The surface that the binder covered on the target, 50S ribosomal protein L30e from Nitrososphaerota, was made up of two helical stretches, a strand and the C-terminal tail. It mixed charged side chains, mostly glutamates, with small nonpolar patches. The binder was a nanobody of 116 residues.

Target sequence: MKVLEKVIRDAVAADKYKSGVKEVLQSVKGTKLIIVSKSIDSADRAKLEEQAKAANVAVYEYHGTSVQLGKLCNKPFRITAIAIKSGTAAEIEAIMAEKEAAAAK

Starting nanobody: QVQLQESGGGLVQAGGSLRLSCAASGNISNIIYMGWYRQAPGKEREFVAGIYNGVPSYADSVKGRFTISRDNAKNTVYLQMNSLKPEDTAVYYCAAKISSLGPRYWGQGTQVTVSS

In silico complex, binder last:
Amino acid sequence: MKVLEKVIRDAVAADKYKSGVKEVLQSVKGTKLIIVSKSIDSADRAKLEEQAKAANVAVYEYHGTSVQLGKLCNKPFRITAIAIKSGTAAEIEAIMAEKEAAAAK
Amino acid sequence: QVQLQESGGGLVQAGGSLRLSCAASGNISNIIYMGWYRQAPGKEREFVAGIYNGVPSYADSVKGRFTISRDNAKNTVYLQMNSLKPEDTAVYYCAAKISSLGPRYWGQGTQVTVSS
Repeated sequence: MKVLEKVIRDAVAADKYKSGVKEVLQSVKGTKLIIVSKSIDSADRAKLEEQAKAANVAVYEYHGTSVQLGKLCNKPFRITAIAIKSGTAAEIEAIMAEKEAAAAK
Repeated sequence: QVQLQESGGGLVQAGGSLRLSCAASGNISNIIYMGWYRQAPGKEREFVAGIYNGVPSYADSVKGRFTISRDNAKNTVYLQMNSLKPEDTAVYYCAAKISSLGPRYWGQGTQVTVSS
């Protein structure tokens, strides 16, 4: 997933992100993309989706653990949820389209 | 909750065209994604084209030949398939989502057969 990796890496390098379930919930407005790990607690997942839907913000469920999502973000610690504050609409839509294509199975 | 009805499949000669339609009904107040997938005999279902929040995307194998479009007033998605090849023969399925993490709804499928 080259587009996802690029968008994440650019946002992290520019400090245009918020990580952590509470931090993401507090900053849904103005977020370009929310990414959650598959290991997210179900109550937190439901809260994030509800608020993201209300704010018309896409949510990408990363297939890996919070450790793996932390690695994808080039961090030595776990990340359960991250709000990406940068990236173009075209990039975000490419990410979501590829997710939908992959879910064909 | 969401029902999808495909139409427009059939038999066509190579080089020909078909237009598929998929109408959504039920609990459809905010459909964020509609797409087309296909499954050929003996193969896994694969992505063909999708529209996410009004922006289309295509599998490499159909770019330049297929066009996806959506009529928001009718909650209907279309797949215009031009320059059809025998390799395009498959059952074509419509899919829709009303939220990012919610379920994907599927239609029953419509057969497209491209003869050489």

All structures and binding outcomes described here came from computational prediction, and none was measured. Residues are numbered sequentially along each chain, without an antibody numbering scheme. Every edit was made in the nanobody, and each candidate was compared with its parent, the best design up to that point.

At the start, CDR3 lay against the target's R45, E49, K53 and V59 and also reached its E100. CDR2 met target E93 and M96, while CDR1 and the framework covered the region from target E100 onward.

## Candidate 1: L101I+R104G

In CDR3, L101 rested against the target's R45, E49 and V59, with a backbone hydrogen bond to E49. R104 formed a salt bridge with target E100 and touched A103, hydrogen bonding to its backbone. With both replaced, predicted binding was far weaker, and no reliable pose emerged. Glycine cannot form the salt bridge and isoleucine branches closer to the backbone than leucine, but their effects could not be separated.

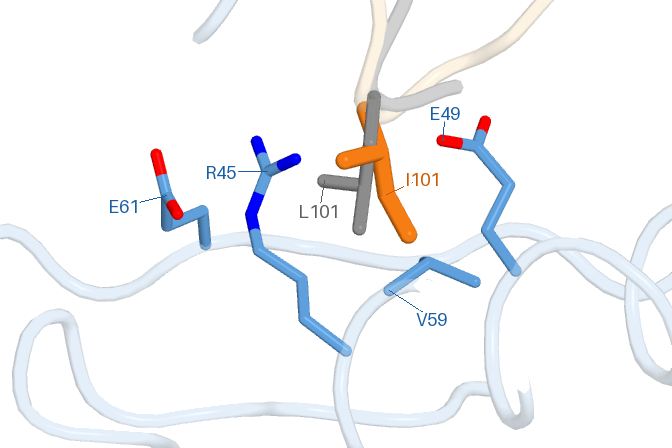
L101I placed on the parent's pose near target R45, E49, V59 and E61, with the old side chain gray, the new one orange and target residues blue. In every panel, a dashed line is a polar contact in that particular model; some don't hold up in repeat predictions, and the text doesn't count them.

## Candidate 2: S100K

The nanobody's S100 sat against target V59, hydrogen bonding to its backbone, and bonded to E49 through its own backbone. The lysine variant scored far below the parent and could not be placed with confidence. A long, charged side chain may have been hard to accommodate beside the nonpolar V59.

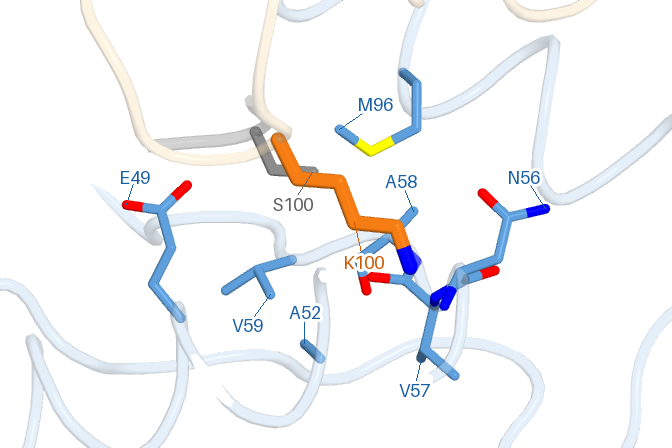
S100K overlaid on the parent's pose, with target E49, V57, A58, V59 and M96.

## Candidate 3: L101P

This edit put proline in place of the leucine that bridged target R45, E49 and V59. Predicted affinity decreased, and the pose was uncertain. Proline has less reach, lacks a backbone NH and constrains the loop, any of which could have disturbed the fit against E49.

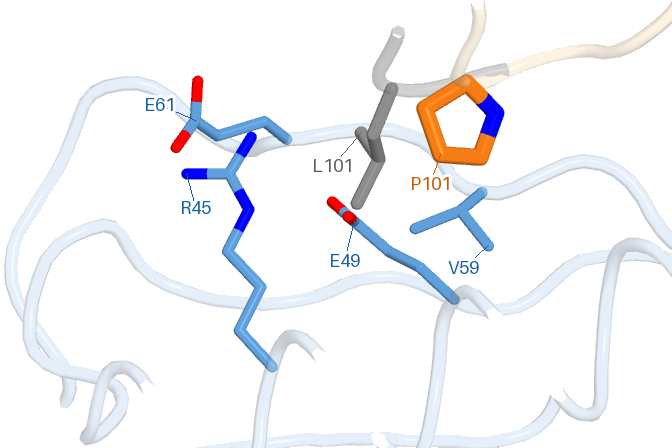
L101P with target R45, E49, V59 and E61.

## Candidate 4: R104I

Isoleucine replaced the arginine that paired with target E100 and bonded to the backbone of A103. The edit was predicted to be damaging. The new side chain only grazed A103, and the lost charge pair was the likely cost.

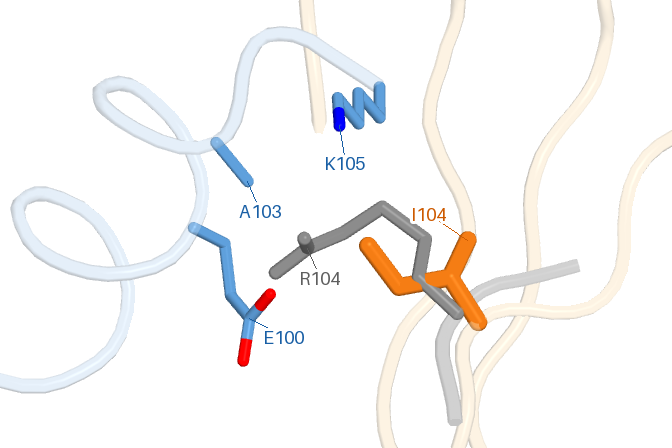
R104I beside target E100, A103 and K105.

## Candidate 5: R104T

The same arginine, partner to target E100 and A103, became a small, polar threonine. This candidate scored below the parent. Threonine hardly reached E100, and the nanobody's K97 also lost its salt bridge to that glutamate. A short neutral side chain apparently could not stand in for a long cationic one.

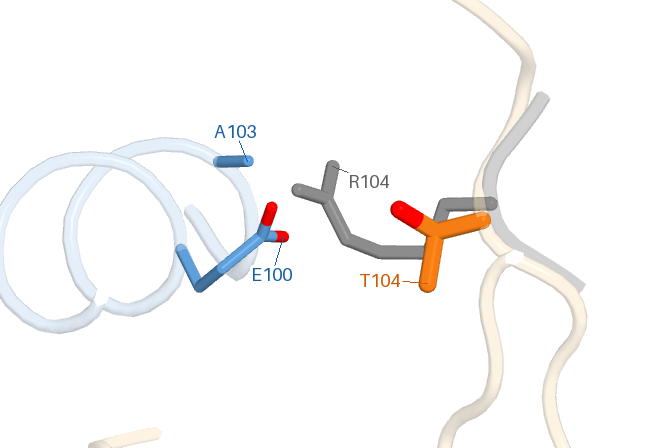
R104T with target E100 and A103.

## Candidate 6: R104K

Lysine was next to replace the arginine facing target E100 and A103. Predicted binding was essentially unchanged, and the parent was retained. Lysine kept the salt bridge and hydrogen bonded to the backbone of E100, which suggested that charge and reach mattered more than arginine's particular head group.

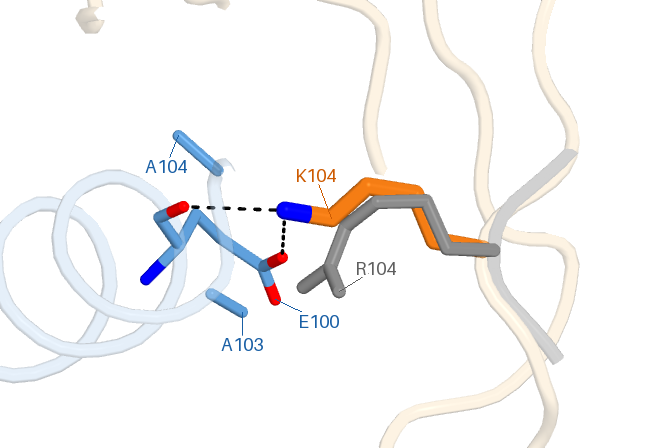
R104K near target E100, A103 and A104.

## Candidate 7: Y33R+L101Y

Y33 in CDR1 leaned on target E100, and L101 lay among target R45, E49 and V59. Changing both sharply decreased predicted affinity and left no dependable pose. Tyrosine may have been too bulky for the leucine's site, or arginine may have crowded the positive charges already around E100. Neither edit was tested alone.

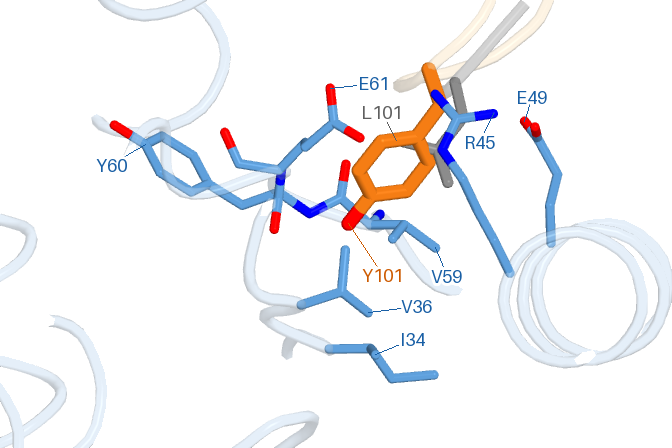
L101Y placed on the parent's pose, with target R45, E49, V59, Y60 and E61.

## Candidate 8: Y52F

Y52 in CDR2 lay across target E93 and M96. Removing its hydroxyl was predicted to be tolerated, though with no gain to carry forward. Phenylalanine kept both contacts and added target A97, while the nanobody's G102 gained a backbone hydrogen bond to E49. The ring seemed to be the useful part of this residue.

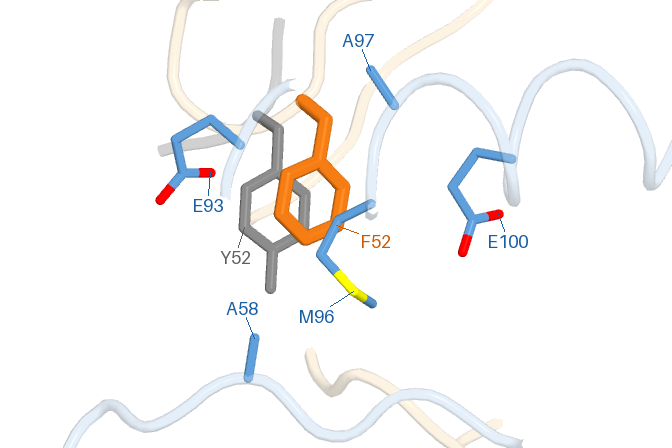
Y52F with target E93, M96 and A97.

## Candidate 9: G102R+R104L

The nanobody's G102 only brushed target E49, whereas R104 held E100 and A103. The double edit scored far below the parent, with no trustworthy pose. A positive charge two positions earlier did not make up for the one removed, and losing glycine's flexibility may have added to the cost.

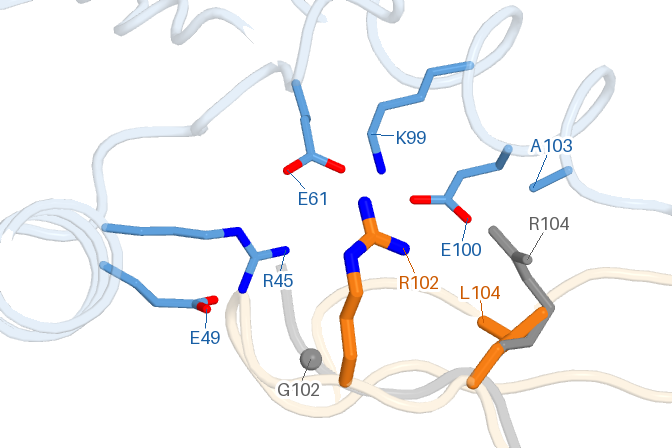
G102R+R104L overlaid on the parent's pose, near target R45, E49, E100 and A103.

## Candidate 10: I98T

I98 in CDR3 made only marginal contact with target K53. With threonine there, predicted binding was stronger, and this candidate became the parent. Threonine touched K53 just as lightly, so its own contacts did not explain the gain. The nanobody's G102 acquired a backbone hydrogen bond to target E49, perhaps reflecting a better seated loop, although the same bond had appeared with Y52F without benefit.

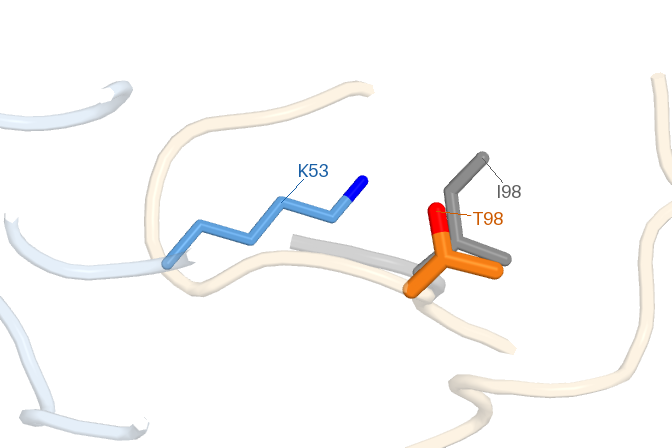
I98T beside target K53.

## Candidate 11: S100F

Phenylalanine replaced the serine that touched target V59 and bonded to its backbone. The candidate scored level with the parent and was not kept. The ring spread over target V57, A58, V59 and M96, and the backbone bonded to E49, but the bond to V59 was gone. Elsewhere, the nanobody's N30 and L101 gained contacts while its Y52, N53 and S99 lost some, so the changes may have cancelled. Since a large ring fitted, the trouble with lysine was more likely charge than size.

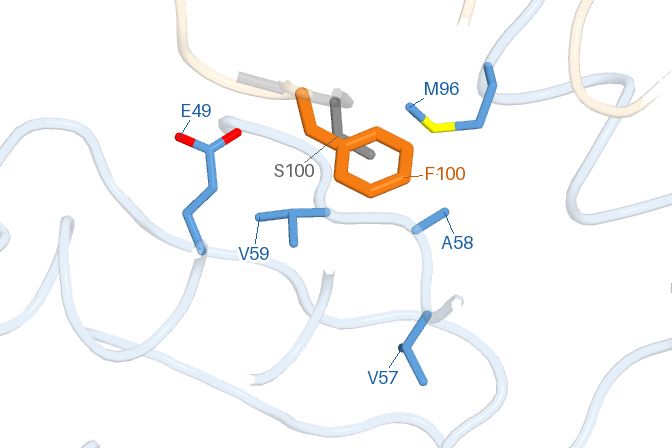
S100F with target E49, V57, A58, V59 and M96.

## Candidate 12: R104P

In this parent, R104 still formed its salt bridge with target E100. Proline there was predicted to be severely damaging. It made no lasting contact with the target, and contact with target K53 shifted from the nanobody's S99 to N30. Backbone strain probably compounded the loss of charge.

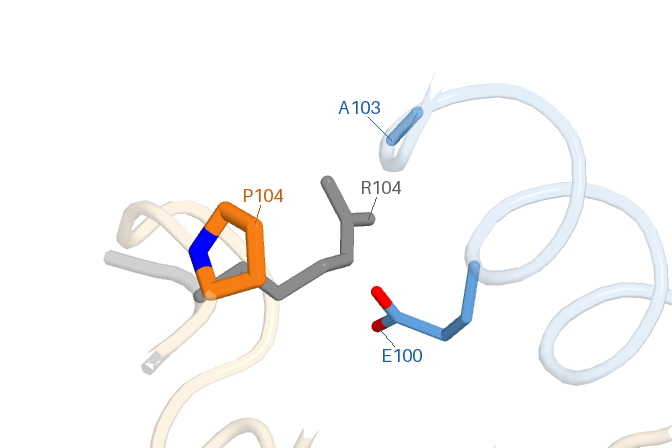
R104P near target E100 and A103.

## Candidate 13: V55A

V55 in CDR2 rested against target E93. Trimming it to alanine increased predicted affinity, and the edit was carried forward alongside I98T. Alanine kept the contact and no new ones appeared. Less nonpolar bulk beside the glutamate may have helped, but the contacts gave no clear reason.

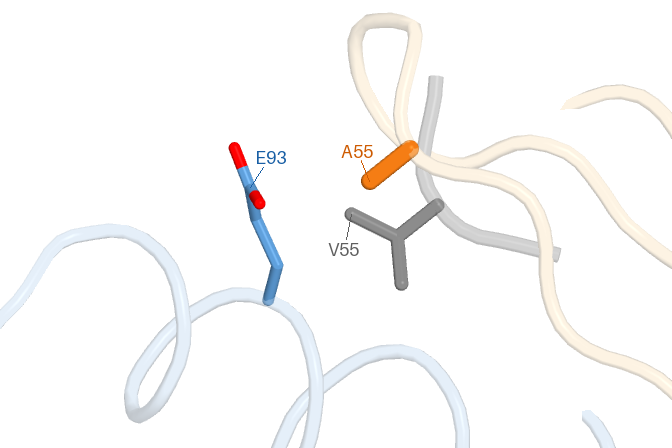
V55A beside target E93.

## Candidate 14: S99G

S99 in CDR3 hydrogen bonded to target E49. Predicted binding was weaker with glycine, which had no persistent target contact. The nanobody's N53 gained a hydrogen bond to target E93, but this apparently did not offset the missing hydroxyl or a looser CDR3.

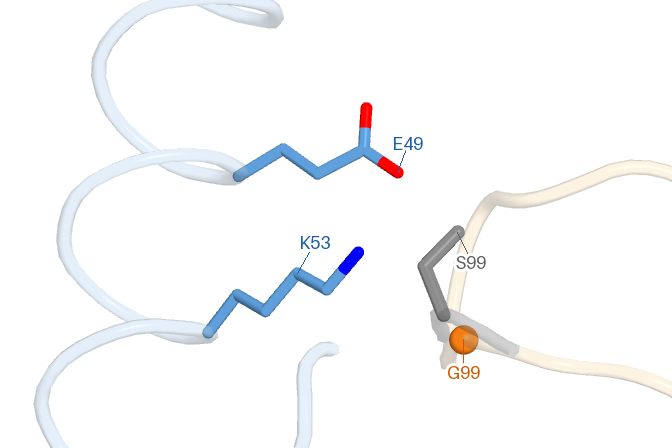
S99G with target E49 and K53.

## Candidate 15: Y52D

Aspartate replaced the tyrosine covering target E93 and M96. Predicted affinity fell steeply, and no convincing pose was found. Unlike phenylalanine, aspartate removed the ring and brought a negative charge toward E93, so lost packing and repulsion were both plausible causes.

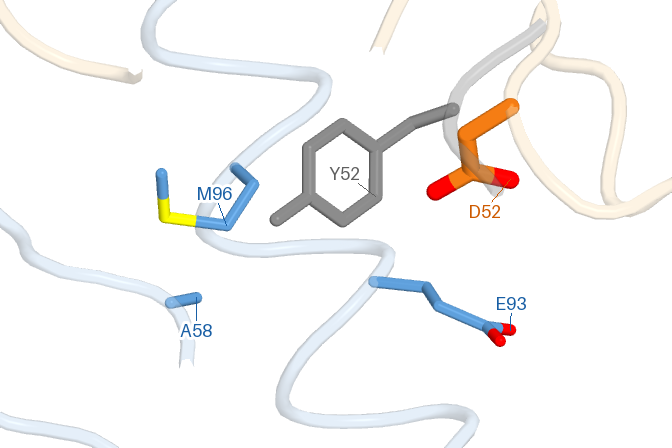
Y52D placed on the parent's pose, with target A58, E93 and M96.

## Candidate 16: N53G+S57A

Both CDR2 residues were on the fringe of the interface, N53 grazing target E93 and S57 grazing target A97. The pair was predicted to be advantageous and gave the new parent. The new alanine settled against A97, and the glycine remained in light contact with E93. The nanobody's G54 gained a backbone hydrogen bond to E93, and R104 took over from Y37 in bonding to the backbone of target E100. A more pliable turn and a better nonpolar match could each have helped, but neither edit was isolated.

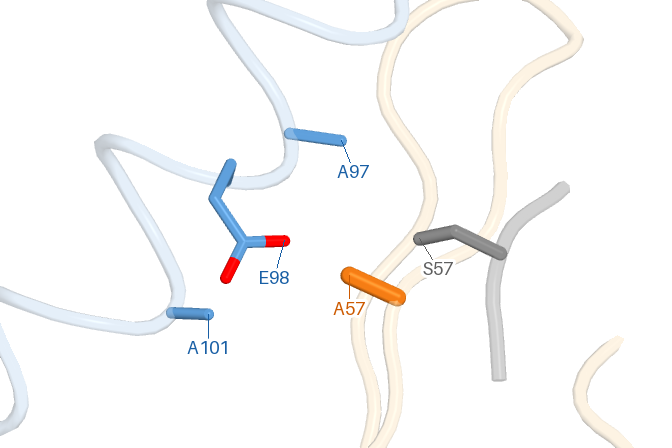
S57A with target A97, E98 and A101.

## Candidate 17: R104F

R104 now held target E100 by both a salt bridge and a hydrogen bond to its backbone. The phenylalanine variant scored below the parent. Its ring lay against target A103 and A104, and the nanobody's Y37 and S100 gained hydrogen bonds, but its K97 came close to the like-charged target K99. As before, nonpolar contact seemed a poor exchange for the charge pair.

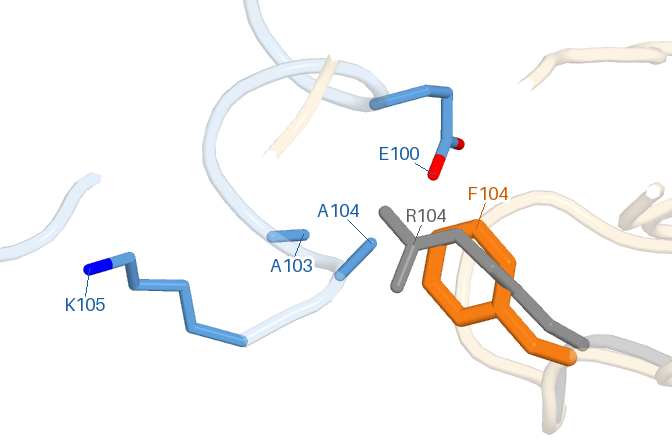
R104F near target E100, A103, A104 and K105.

## Candidate 18: G53S

The recently introduced G53 was only just in contact with target E93. With serine, predicted binding was much weaker. Serine hydrogen bonded to E93 through both side chain and backbone, yet the nanobody lost Y52's contact with E93, S99's with target K53 and R104's bond to the backbone of target E100. The new bonds may have come at the price of a shifted pose, suggesting that this turn benefited from glycine's freedom.

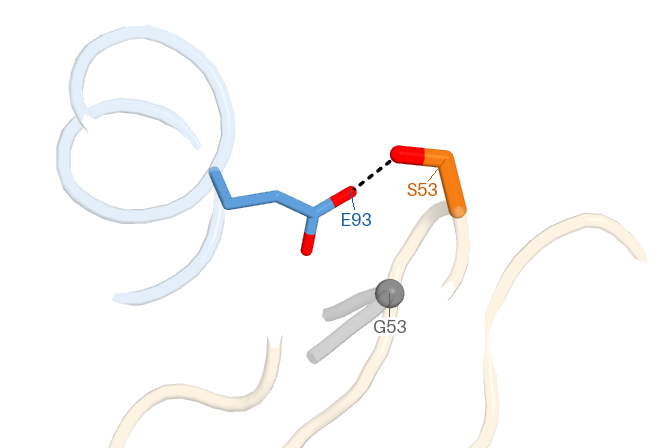
G53S beside target E93.

## Candidate 19: Y33N+Y52K

The nanobody's Y33 lay against target E100, and its Y52 covered target E93, M96 and A97. Replacing both was predicted to be highly damaging, and the pose could not be resolved with confidence. Lysine's charge, though complementary to E93, did not rescue a design lacking both rings. How the loss divided between the edits remained unknown.

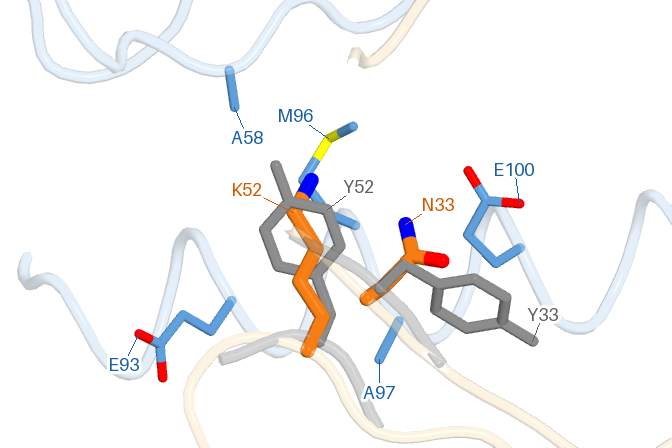
Y33N+Y52K overlaid on the parent's pose, with target E93, M96, A97 and E100.

## The final design and the target's preferences

The best design was candidate 16, carrying N53G+V55A+S57A+I98T. It scored far above the starting nanobody, and its predicted interface was confident.

Final nanobody: QVQLQESGGGLVQAGGSLRLSCAASGNISNIIYMGWYRQAPGKEREFVAGIYGGAPAYADSVKGRFTISRDNAKNTVYLQMNSLKPEDTAVYYCAAKTSSLGPRYWGQGTQVTVSS

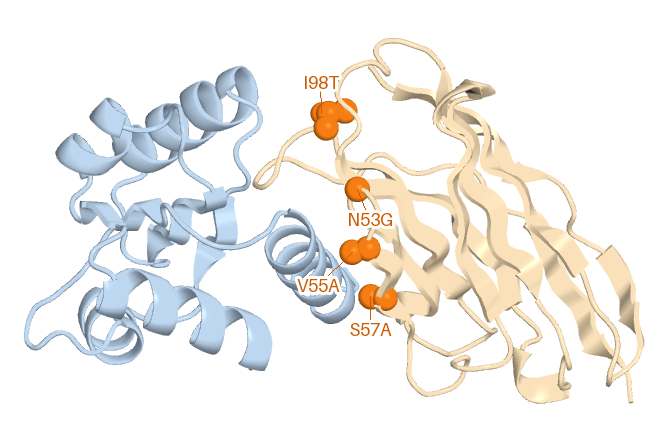
The whole final complex, with the target pale blue, the nanobody pale orange and the side chains that differ from the start as orange spheres.

The predictions favored a long, positively charged side chain at nanobody position 104, arginine or lysine, joining K97 in pairing with target E100. They also favored an aromatic ring at position 52 over target E93, M96 and A97. In CDR3, S99 supplied a hydrogen bond to target E49, and L101 lay against target R45, E49 and V59, although proline was its only replacement tested alone. Position 100 accepted serine or phenylalanine beside target V59. The nanobody's Y33, F47 and Y37 covered target E100, A101 and A104 respectively, but their individual contributions were not tested.

The predicted gains came from smaller residues around these main contacts: threonine at 98, alanine at 55, and glycine at 53 together with alanine at 57. The predictions argued against neutral residues at 104, proline at 101, lysine at 100, glycine at 99, aspartate at 52 and serine at 53. An added hydrogen bond or wider nonpolar contact was not enough when it displaced the interactions already in place.